# A helical minibinder against a Polyporales RlpA-like barrel

The starting design is a 72-residue minibinder that lays its second and third helices against an RlpA-like double-psi beta-barrel domain-containing protein from Polyporales. All structures and outcomes here are computed, and none has been checked by experiment.

Target sequence: MRFSAVIFAALSAATFGHAQTSFTGGEATFYVPSVGSCGFTNTDADFIVAVDVATITSFPGAGDDPTANPMCGLQMVVTGPDGKSVTVTVADTCPSCAPGSVELTPAAFLQLANLEVGIIPGISWTLIESDI

Starting binder: DEEEDRELERLVERILDELGLDAEDEALMKLALPIIKKRYPNPGEDREKRKEALISFGRFVKADRERRRRAQ

Structure prediction before any mutation:
């Protein structure tokens, strides 16, 4: 007898508090970056991530200046459904992403799947604690 | 607009030839075109940025293929 589906969903979403520090069940796609919402200039070979609007704008300390968003510059581990993972830096916002979904640079995406896949369903991500 | 699209398509062909990319790489380059145009959506204004992004992606594709070859 398993009520773990209810408890599992609530616990796995890490729904306590205001910050989303992890997420499961989203999708990853790739994109070709330049200057993102965090104000960094990036290329296809950098390891960065664009985060959905709901997550980044509700992050504690988020304000009117997207370049000052506290999520900017944090590291995130994105894990695919087969257990492969990649560590990326939050550098941008994805306006078209559903909550918990991300866009990765081609270099980062390749650590999880071939580019021809286009969309990786069932990813998870976790923010890495920073020294700062 | 139509001139810029033909220009980008000719650039894909030139990148493929100059970098020695194959049919799988061609499919990736074609996949990248709508992504680049979505990121740089304004014809004329973004003309050079689109070309720069496409060249950058072509170099990325070549480097990725060479990395895979060395790992074999």
């Amino acid at each position: 007898m398993r009520f773990s589906a209810v408890i599992f969903a609530a616990l796995s979403a890490a729904t306590f508090g205001h910050a989303q520090t992890s997420f499961t069940g989203g999708e990853a796609t790739f994109y070709v970056p330049s200057v993102g919402s965090c104000g960094f200039t990036n290329t296809d070979a950098d390891f960065i991530v664009a985060v959905d609007v709901a997550t980044i704008t509700s992050f504690p300390g988020a304000g009117d200046d997207p370049t000052a968003n506290p999520m900017c510059g944090l590291q995130m581990v994105v894990t695919g459904p087969d257990g492969k993972s990649v560590t990326v830096t939050v550098a941008d916002t994805c306006p078209s992403c559903a909550p918990g979904s991300v866009e990765l640079t081609p270099a980062a995406f390749l650590q999880l799947a071939n580019l021809e896949v286009g969309i990786i369903p069932g990813i998870s991500w976790t923010l890495i604690e920073s020294d700062i | 607009d139509e001139e810029e699209d033909r220009e980008l398509e000719r650039l894909v062909e030139r990148i493929l030839d100059e970098l020695g990319l194959d049919a799988e790489d061609e499919a990736l380059m074609k996949l990248a075109l709508p992504i680049i145009k979505k990121r740089y959506p304004n014809p004329g204004e973004d003309r050079e940025k689109r070309k720069e992004a496409l060249i950058s992606f072509g170099r990325f594709v070549k480097a990725d293929r060479e990395r895979r070859r060395r790992a074999q």

On binder helix 2, Leu28 rests against target Leu115 and Glu116, Leu31 and Ile35 against target Phe30, and Ile36 against target Val32. In the following loop, Tyr40 hydrogen-bonds to target Ser34. On helix 3, Ala53 meets target Val32, Phe57 meets target Pro106 and Leu115, and Phe60 sits among target Asp44, Ala45, Pro106, Ala107 and Leu110.

Every replacement is in the binder, and each mutant is made from and compared with the parent sequence, the best design so far.

## Phe60, helix 2 and the adjoining loop

Tyr40Gln+Phe60Tyr alters the partner of target Ser34 and the ring beside target Pro106. Predicted affinity is essentially unaltered, and the parent sequence stays. Gln40 has no lasting contact, while binder Arg39 gains a hydrogen bond to the target Thr93 backbone. Tyr60 bonds to the target Ala107 backbone but leaves target Asp44, Ala45 and Leu110, so gains and losses may cancel.

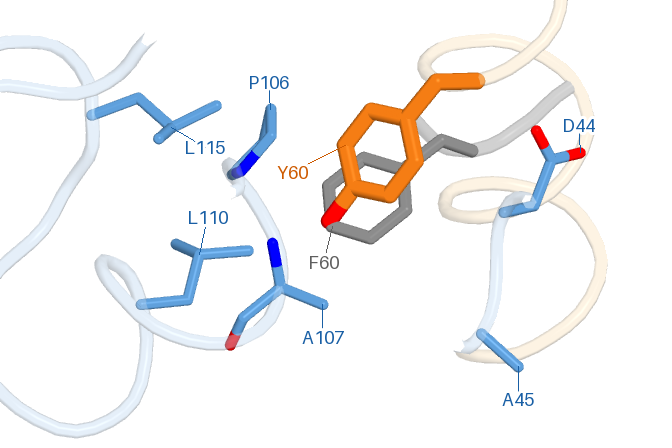
Phe60Tyr, with the old side chain gray, the new one orange, and target residues including Pro106 and Ala107 blue. Each close-up shows one of several predicted models, with close polar atoms joined by dashes; only those that persist from model to model count as bonds in the text.

Here Lys38Leu+Phe60Trp is examined, replacing a lysine that grazes target Ser96 and the ring spanning target Ala45 and Ala107. Modelled binding is about the same, and neither replacement is kept. In a shifted pose, Leu38 meets target Ile119, while Trp60 reaches target Val32 and Leu115 and hydrogen-bonds to the target Asp44 backbone. Binder Leu28 and Phe57 each lose some packing, which suggests a trade of contacts.

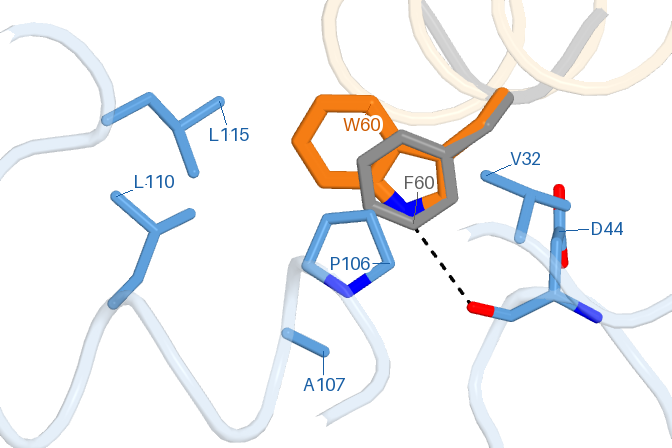
Phe60Trp near target Val32, Asp44 and Leu115, with the old binder laid onto the new pose.

Ile35Val+Tyr40Gly trims the residue on target Phe30 and removes the side chain bonded to target Ser34. With both in place, the binder roughly matches the parent sequence in predicted affinity and is set aside. Val35 lies against target Tyr31 instead, and Gly40 holds no contact. Binder Arg39 again finds the target Thr93 backbone, perhaps compensating.

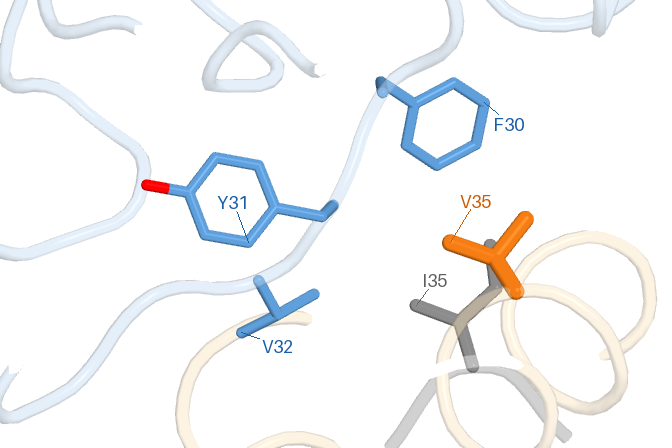
Ile35Val beside target Phe30, Tyr31 and Val32.

Phe60Arg puts a charge where the ring touches target Pro106, Ala107 and Leu110. With the parent sequence as the baseline, it lowers predicted affinity and is dropped. The mutant cannot be placed reliably on the target. This largely nonpolar patch probably suits a charged group poorly, even with target Asp44 nearby.

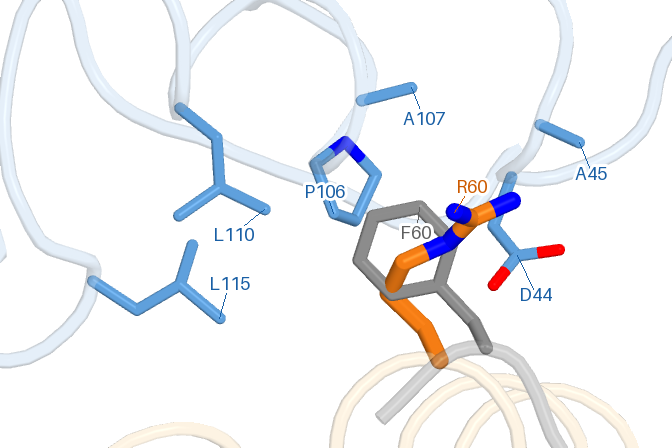
Phe60Arg among target Asp44, Pro106 and Leu110.

Arg39Ile+Asp64Gln replaces an arginine with no stable contact in this parent and an aspartate that brushes target Leu110. The prediction is a severe impairment, and the pair is discarded. No dependable pose emerges, so contacts cannot explain the loss or assign it to either replacement.

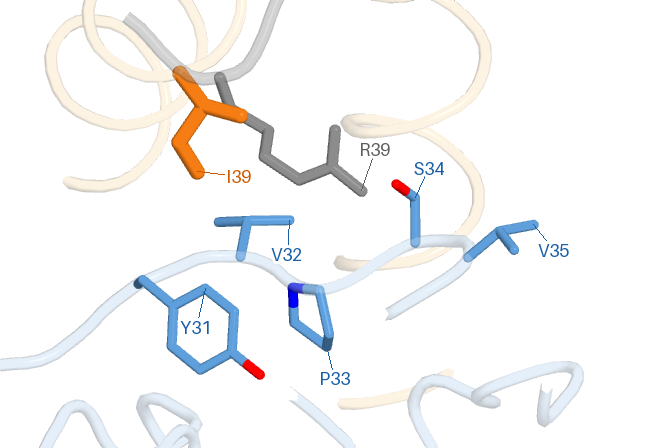
Arg39Ile near target Tyr31, Val32 and Ser34.

Tyr40Asn+Phe60Asp shortens the partner of target Ser34 and swaps the ring on target Pro106 and Leu110 for an acid. Predicted affinity is badly compromised, and the parent sequence stands. The binding mode is uncertain, but Asp60 would plausibly give up nonpolar packing and bring a like charge toward target Asp44.

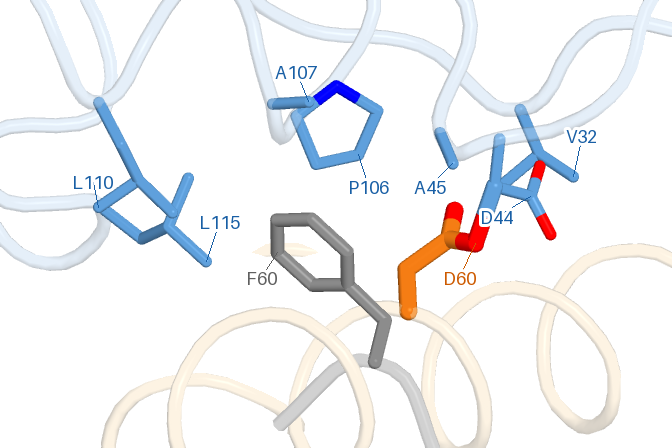
Phe60Asp among target Asp44, Ala45, Pro106 and Leu110.

Next comes Ile35Met+Phe60Met, at the residues touching target Phe30 and the target Pro106 patch, respectively. Computed binding is greatly diminished, and the mutant is dropped. It has no trustworthy pose. Since methionine is also hydrophobic, shape and rigidity may matter at one or both sites.

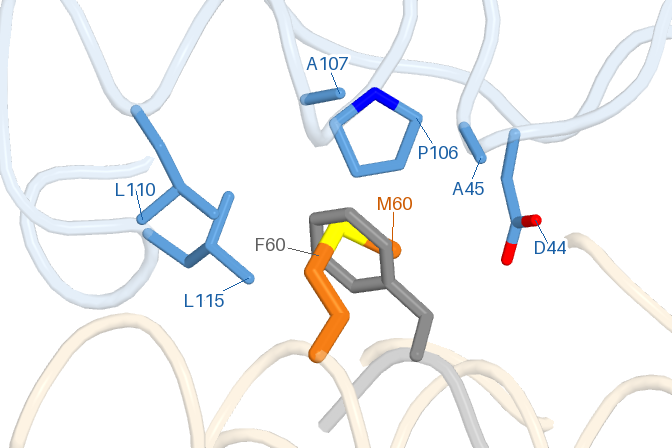
Phe60Met beside target Pro106, Ala107 and Leu110.

## The rim near target Leu110, Ser34 and Asp44

Asp64Glu lengthens the helix 3 acid that only skims target Leu110. With it in place, the binder is predicted to outperform the parent sequence, and Glu64 is carried forward. The extra methylene probably supplies reach, since Glu64 now rests on target Leu110 with its charge unchanged. Elsewhere, binder Lys38 gains a salt bridge to target Glu103.

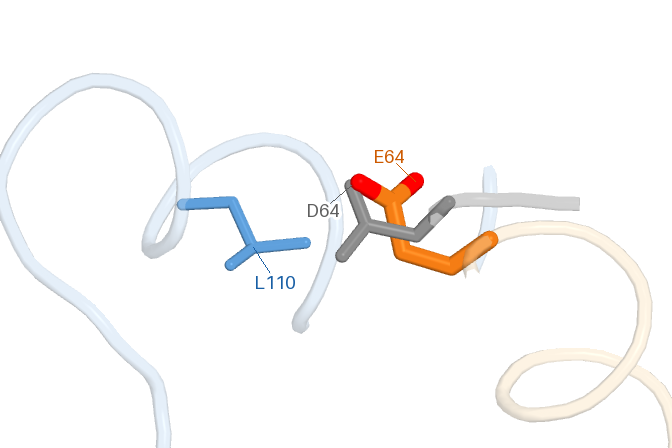
Asp64Glu beside target Leu110.

Arg10Ala+Tyr40Asn changes a helix 1 residue with no stable target contact and the loop partner of target Ser34. Relative to the parent sequence, it raises predicted affinity greatly, and both replacements are kept. Neither new residue holds onto the target. Instead, binder Arg39 engages the target Thr93 backbone and Glu103, and binder Ser56 hydrogen-bonds to target Asp44. Removing Tyr40 may let Arg39 settle, as the Gln40 and Gly40 mutants also suggest. Those only tie with their parent, however, and Asn40 is never tried alone, so the credit stays with the pair.

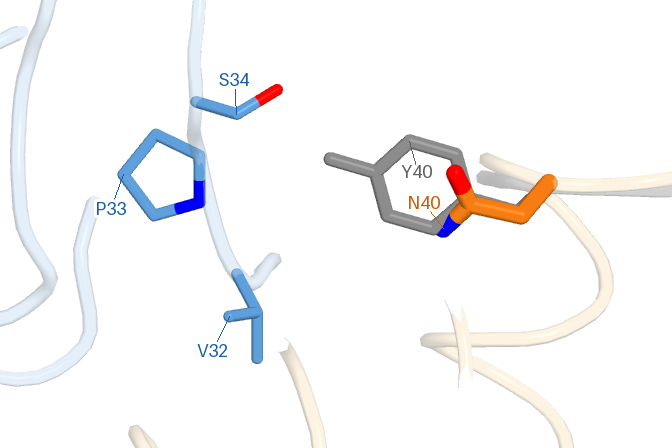
Tyr40Asn beside target Val32, Pro33 and Ser34.

Glu26Arg+Ser56Ala reverses a helix 2 charge that has no steady target partner and removes the hydroxyl bonded to target Asp44. The prediction is a probable improvement, and both join the parent sequence. Arg26 stays unengaged and Ala56 merely grazes target Asp44, so contacts do not explain the gain. Alanine's preference for helices might contribute.

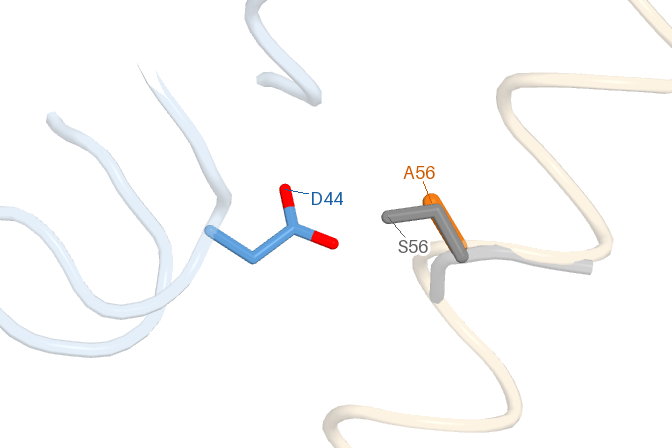
Ser56Ala beside target Asp44.

## The hydrophobic face and the Arg39 site

Leu31Phe+Phe60Tyr enlarges the residue now touching target Phe30 and Glu116 and adds a hydroxyl to the ring on target Ala107. Predicted affinity is heavily compromised, and neither is kept. Both residues retain their partners, Phe31 adds target Gly118, and Tyr60 bonds to the target Ala107 backbone, so the contacts leave the loss unexplained. Crowding at position 31 or the cost of burying a hydroxyl could be involved.

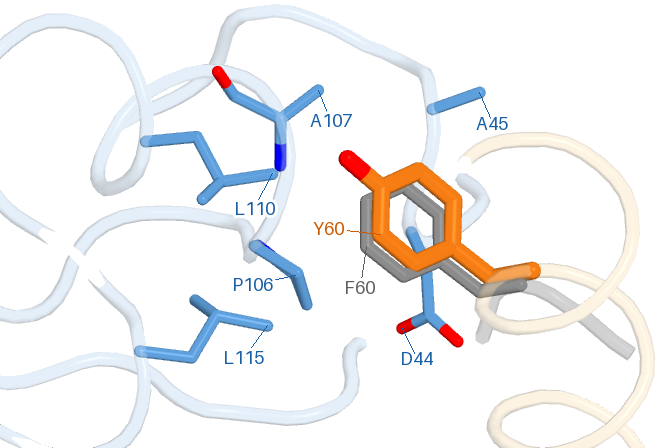
Phe60Tyr among target Asp44, Pro106, Ala107 and Leu110.

Here Arg39Tyr+Phe57Met is examined. Arg39 by now lies on target Tyr31, forms salt bridges with target Asp92 and Glu103, and bonds to the target Thr93 backbone. Phe57 touches target Phe30, Val32, Pro106 and Leu115. Modelled binding is sharply diminished, and the pair is rejected. No reliable pose is found, and the loss of charge pairing, of aromatic packing or of both may be responsible.

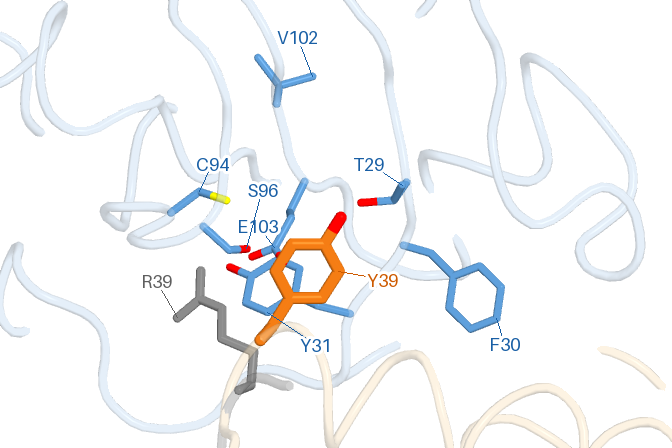
Arg39Tyr near target Tyr31 and Glu103, with the mutant laid onto the earlier design's pose.

Ala53Leu enlarges a small helix 3 side chain facing target Val32. With it in place, the binder outperforms the parent sequence in predicted affinity, and Leu53 is adopted. Leucine still meets target Val32 and may cover it more fully. Binder Lys38 and Lys49 gain hydrogen bonds to target Ser96 and Ser34, respectively, and binder Arg39 reaches target Pro95.

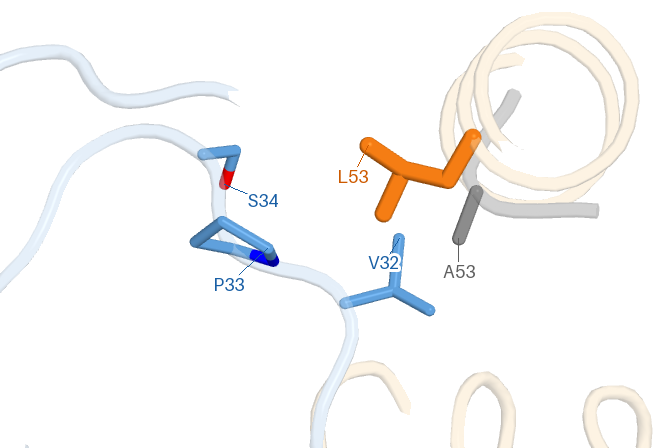
Ala53Leu beside target Val32, Pro33 and Ser34.

Leu31Lys+Phe60Tyr adds polar groups to the residues on target Phe30 and the target Pro106 patch. Against the parent sequence, it lowers computed affinity and is not retained. Lys31 touches target Phe30 and Glu116, and Tyr60 again bonds to the target Ala107 backbone. Binder Leu28 loses target Glu116 and binder Phe57 loses target Leu115, so the new contacts may come at the expense of neighboring packing.

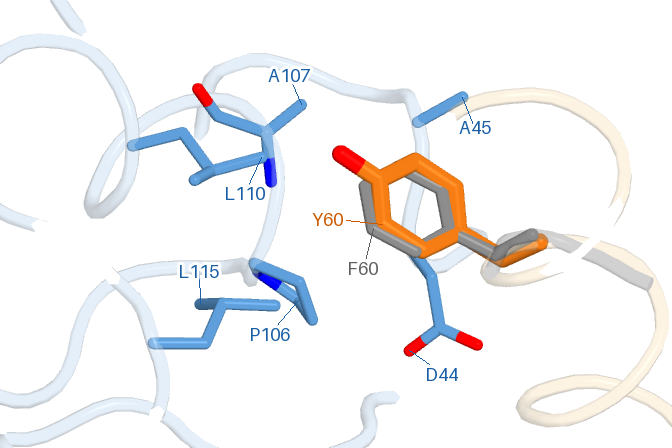
Phe60Tyr near target Ala107, Leu110 and Leu115.

Arg39Lys keeps the charge of the residue that spans target Tyr31, Asp92, Thr93, Pro95 and Glu103. The modelled result is a probable impairment, so arginine stays. Lys39 preserves the salt bridges, the backbone hydrogen bond and the contact with target Tyr31, but loses target Pro95. Arginine's broad, flat guanidinium group seems to offer a fit that charge alone does not.

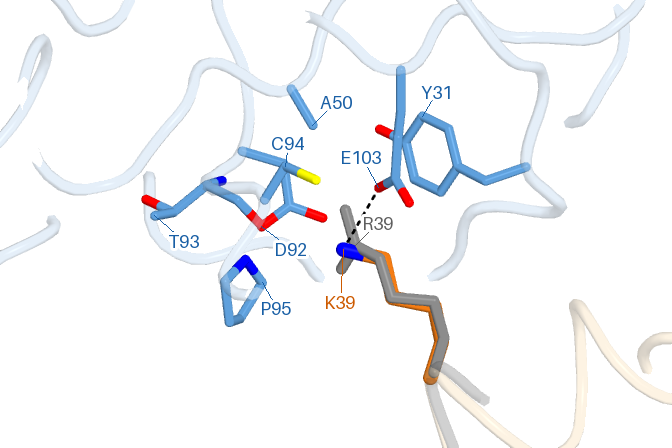
Arg39Lys among target Tyr31, Asp92, Pro95 and Glu103.

Ile35Phe+Arg39Met enlarges the residue on target Phe30 and Tyr31 and neutralizes the partner of target Asp92 and Glu103. Predicted affinity is severely compromised, and the parent sequence is retained. The mutant's placement is unresolved. Methionine cannot form the salt bridges and phenylalanine may crowd the target's rings, but the two effects cannot be separated.

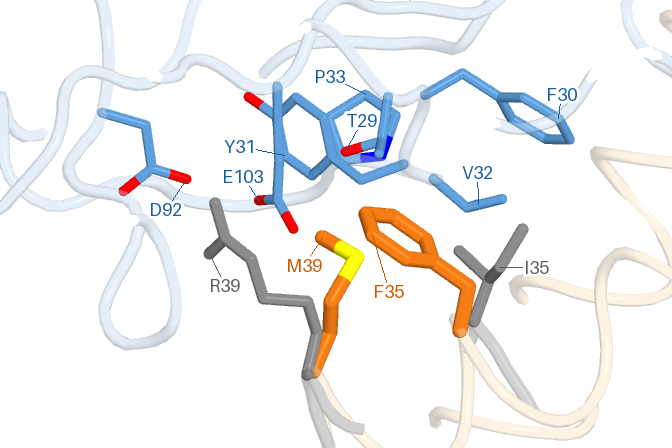
Ile35Phe+Arg39Met near target Phe30, Tyr31, Asp92 and Glu103, with the mutant laid onto the earlier design's pose.

## The whole interface

The best design carries Arg10Ala+Glu26Arg+Tyr40Asn+Ala53Leu+Ser56Ala+Asp64Glu. Its interface is modelled with confidence, and it is predicted to bind far better than the starting design.

Final binder: DEEEDRELEALVERILDELGLDAEDRALMKLALPIIKKRNPNPGEDREKRKELLIAFGRFVKAERERRRRAQ

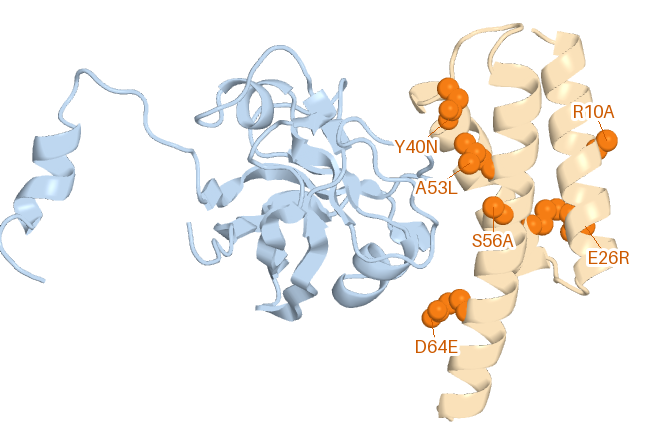
The final complex, with the target pale blue, the binder pale orange, and side chains that differ from the start as orange spheres.

The predictions favor a hydrophobic face with aliphatic side chains at binder positions 28, 31, 35, 36 and 53, covering target Phe30, Tyr31, Val32 and Leu115, and phenylalanines at 57 and 60 around target Pro106. Beside that face they favor arginine at 39, paired with target Asp92 and Glu103. The gains traceable to single replacements come from lengthening side chains already near the target, with leucine at 53 and glutamate at 64. The hydrogen bonds from binder Tyr40 and Ser56 appear dispensable.

The predictions argue against charge at binder position 60 and against replacing Arg39, even with lysine. Tyrosine or tryptophan at 60 brings no net gain in the combinations tried, despite new hydrogen bonds. Less certainly, because the evidence comes from paired replacements, they also disfavor phenylalanine at 31 or 35, lysine at 31, and methionine at 35, 57 or 60.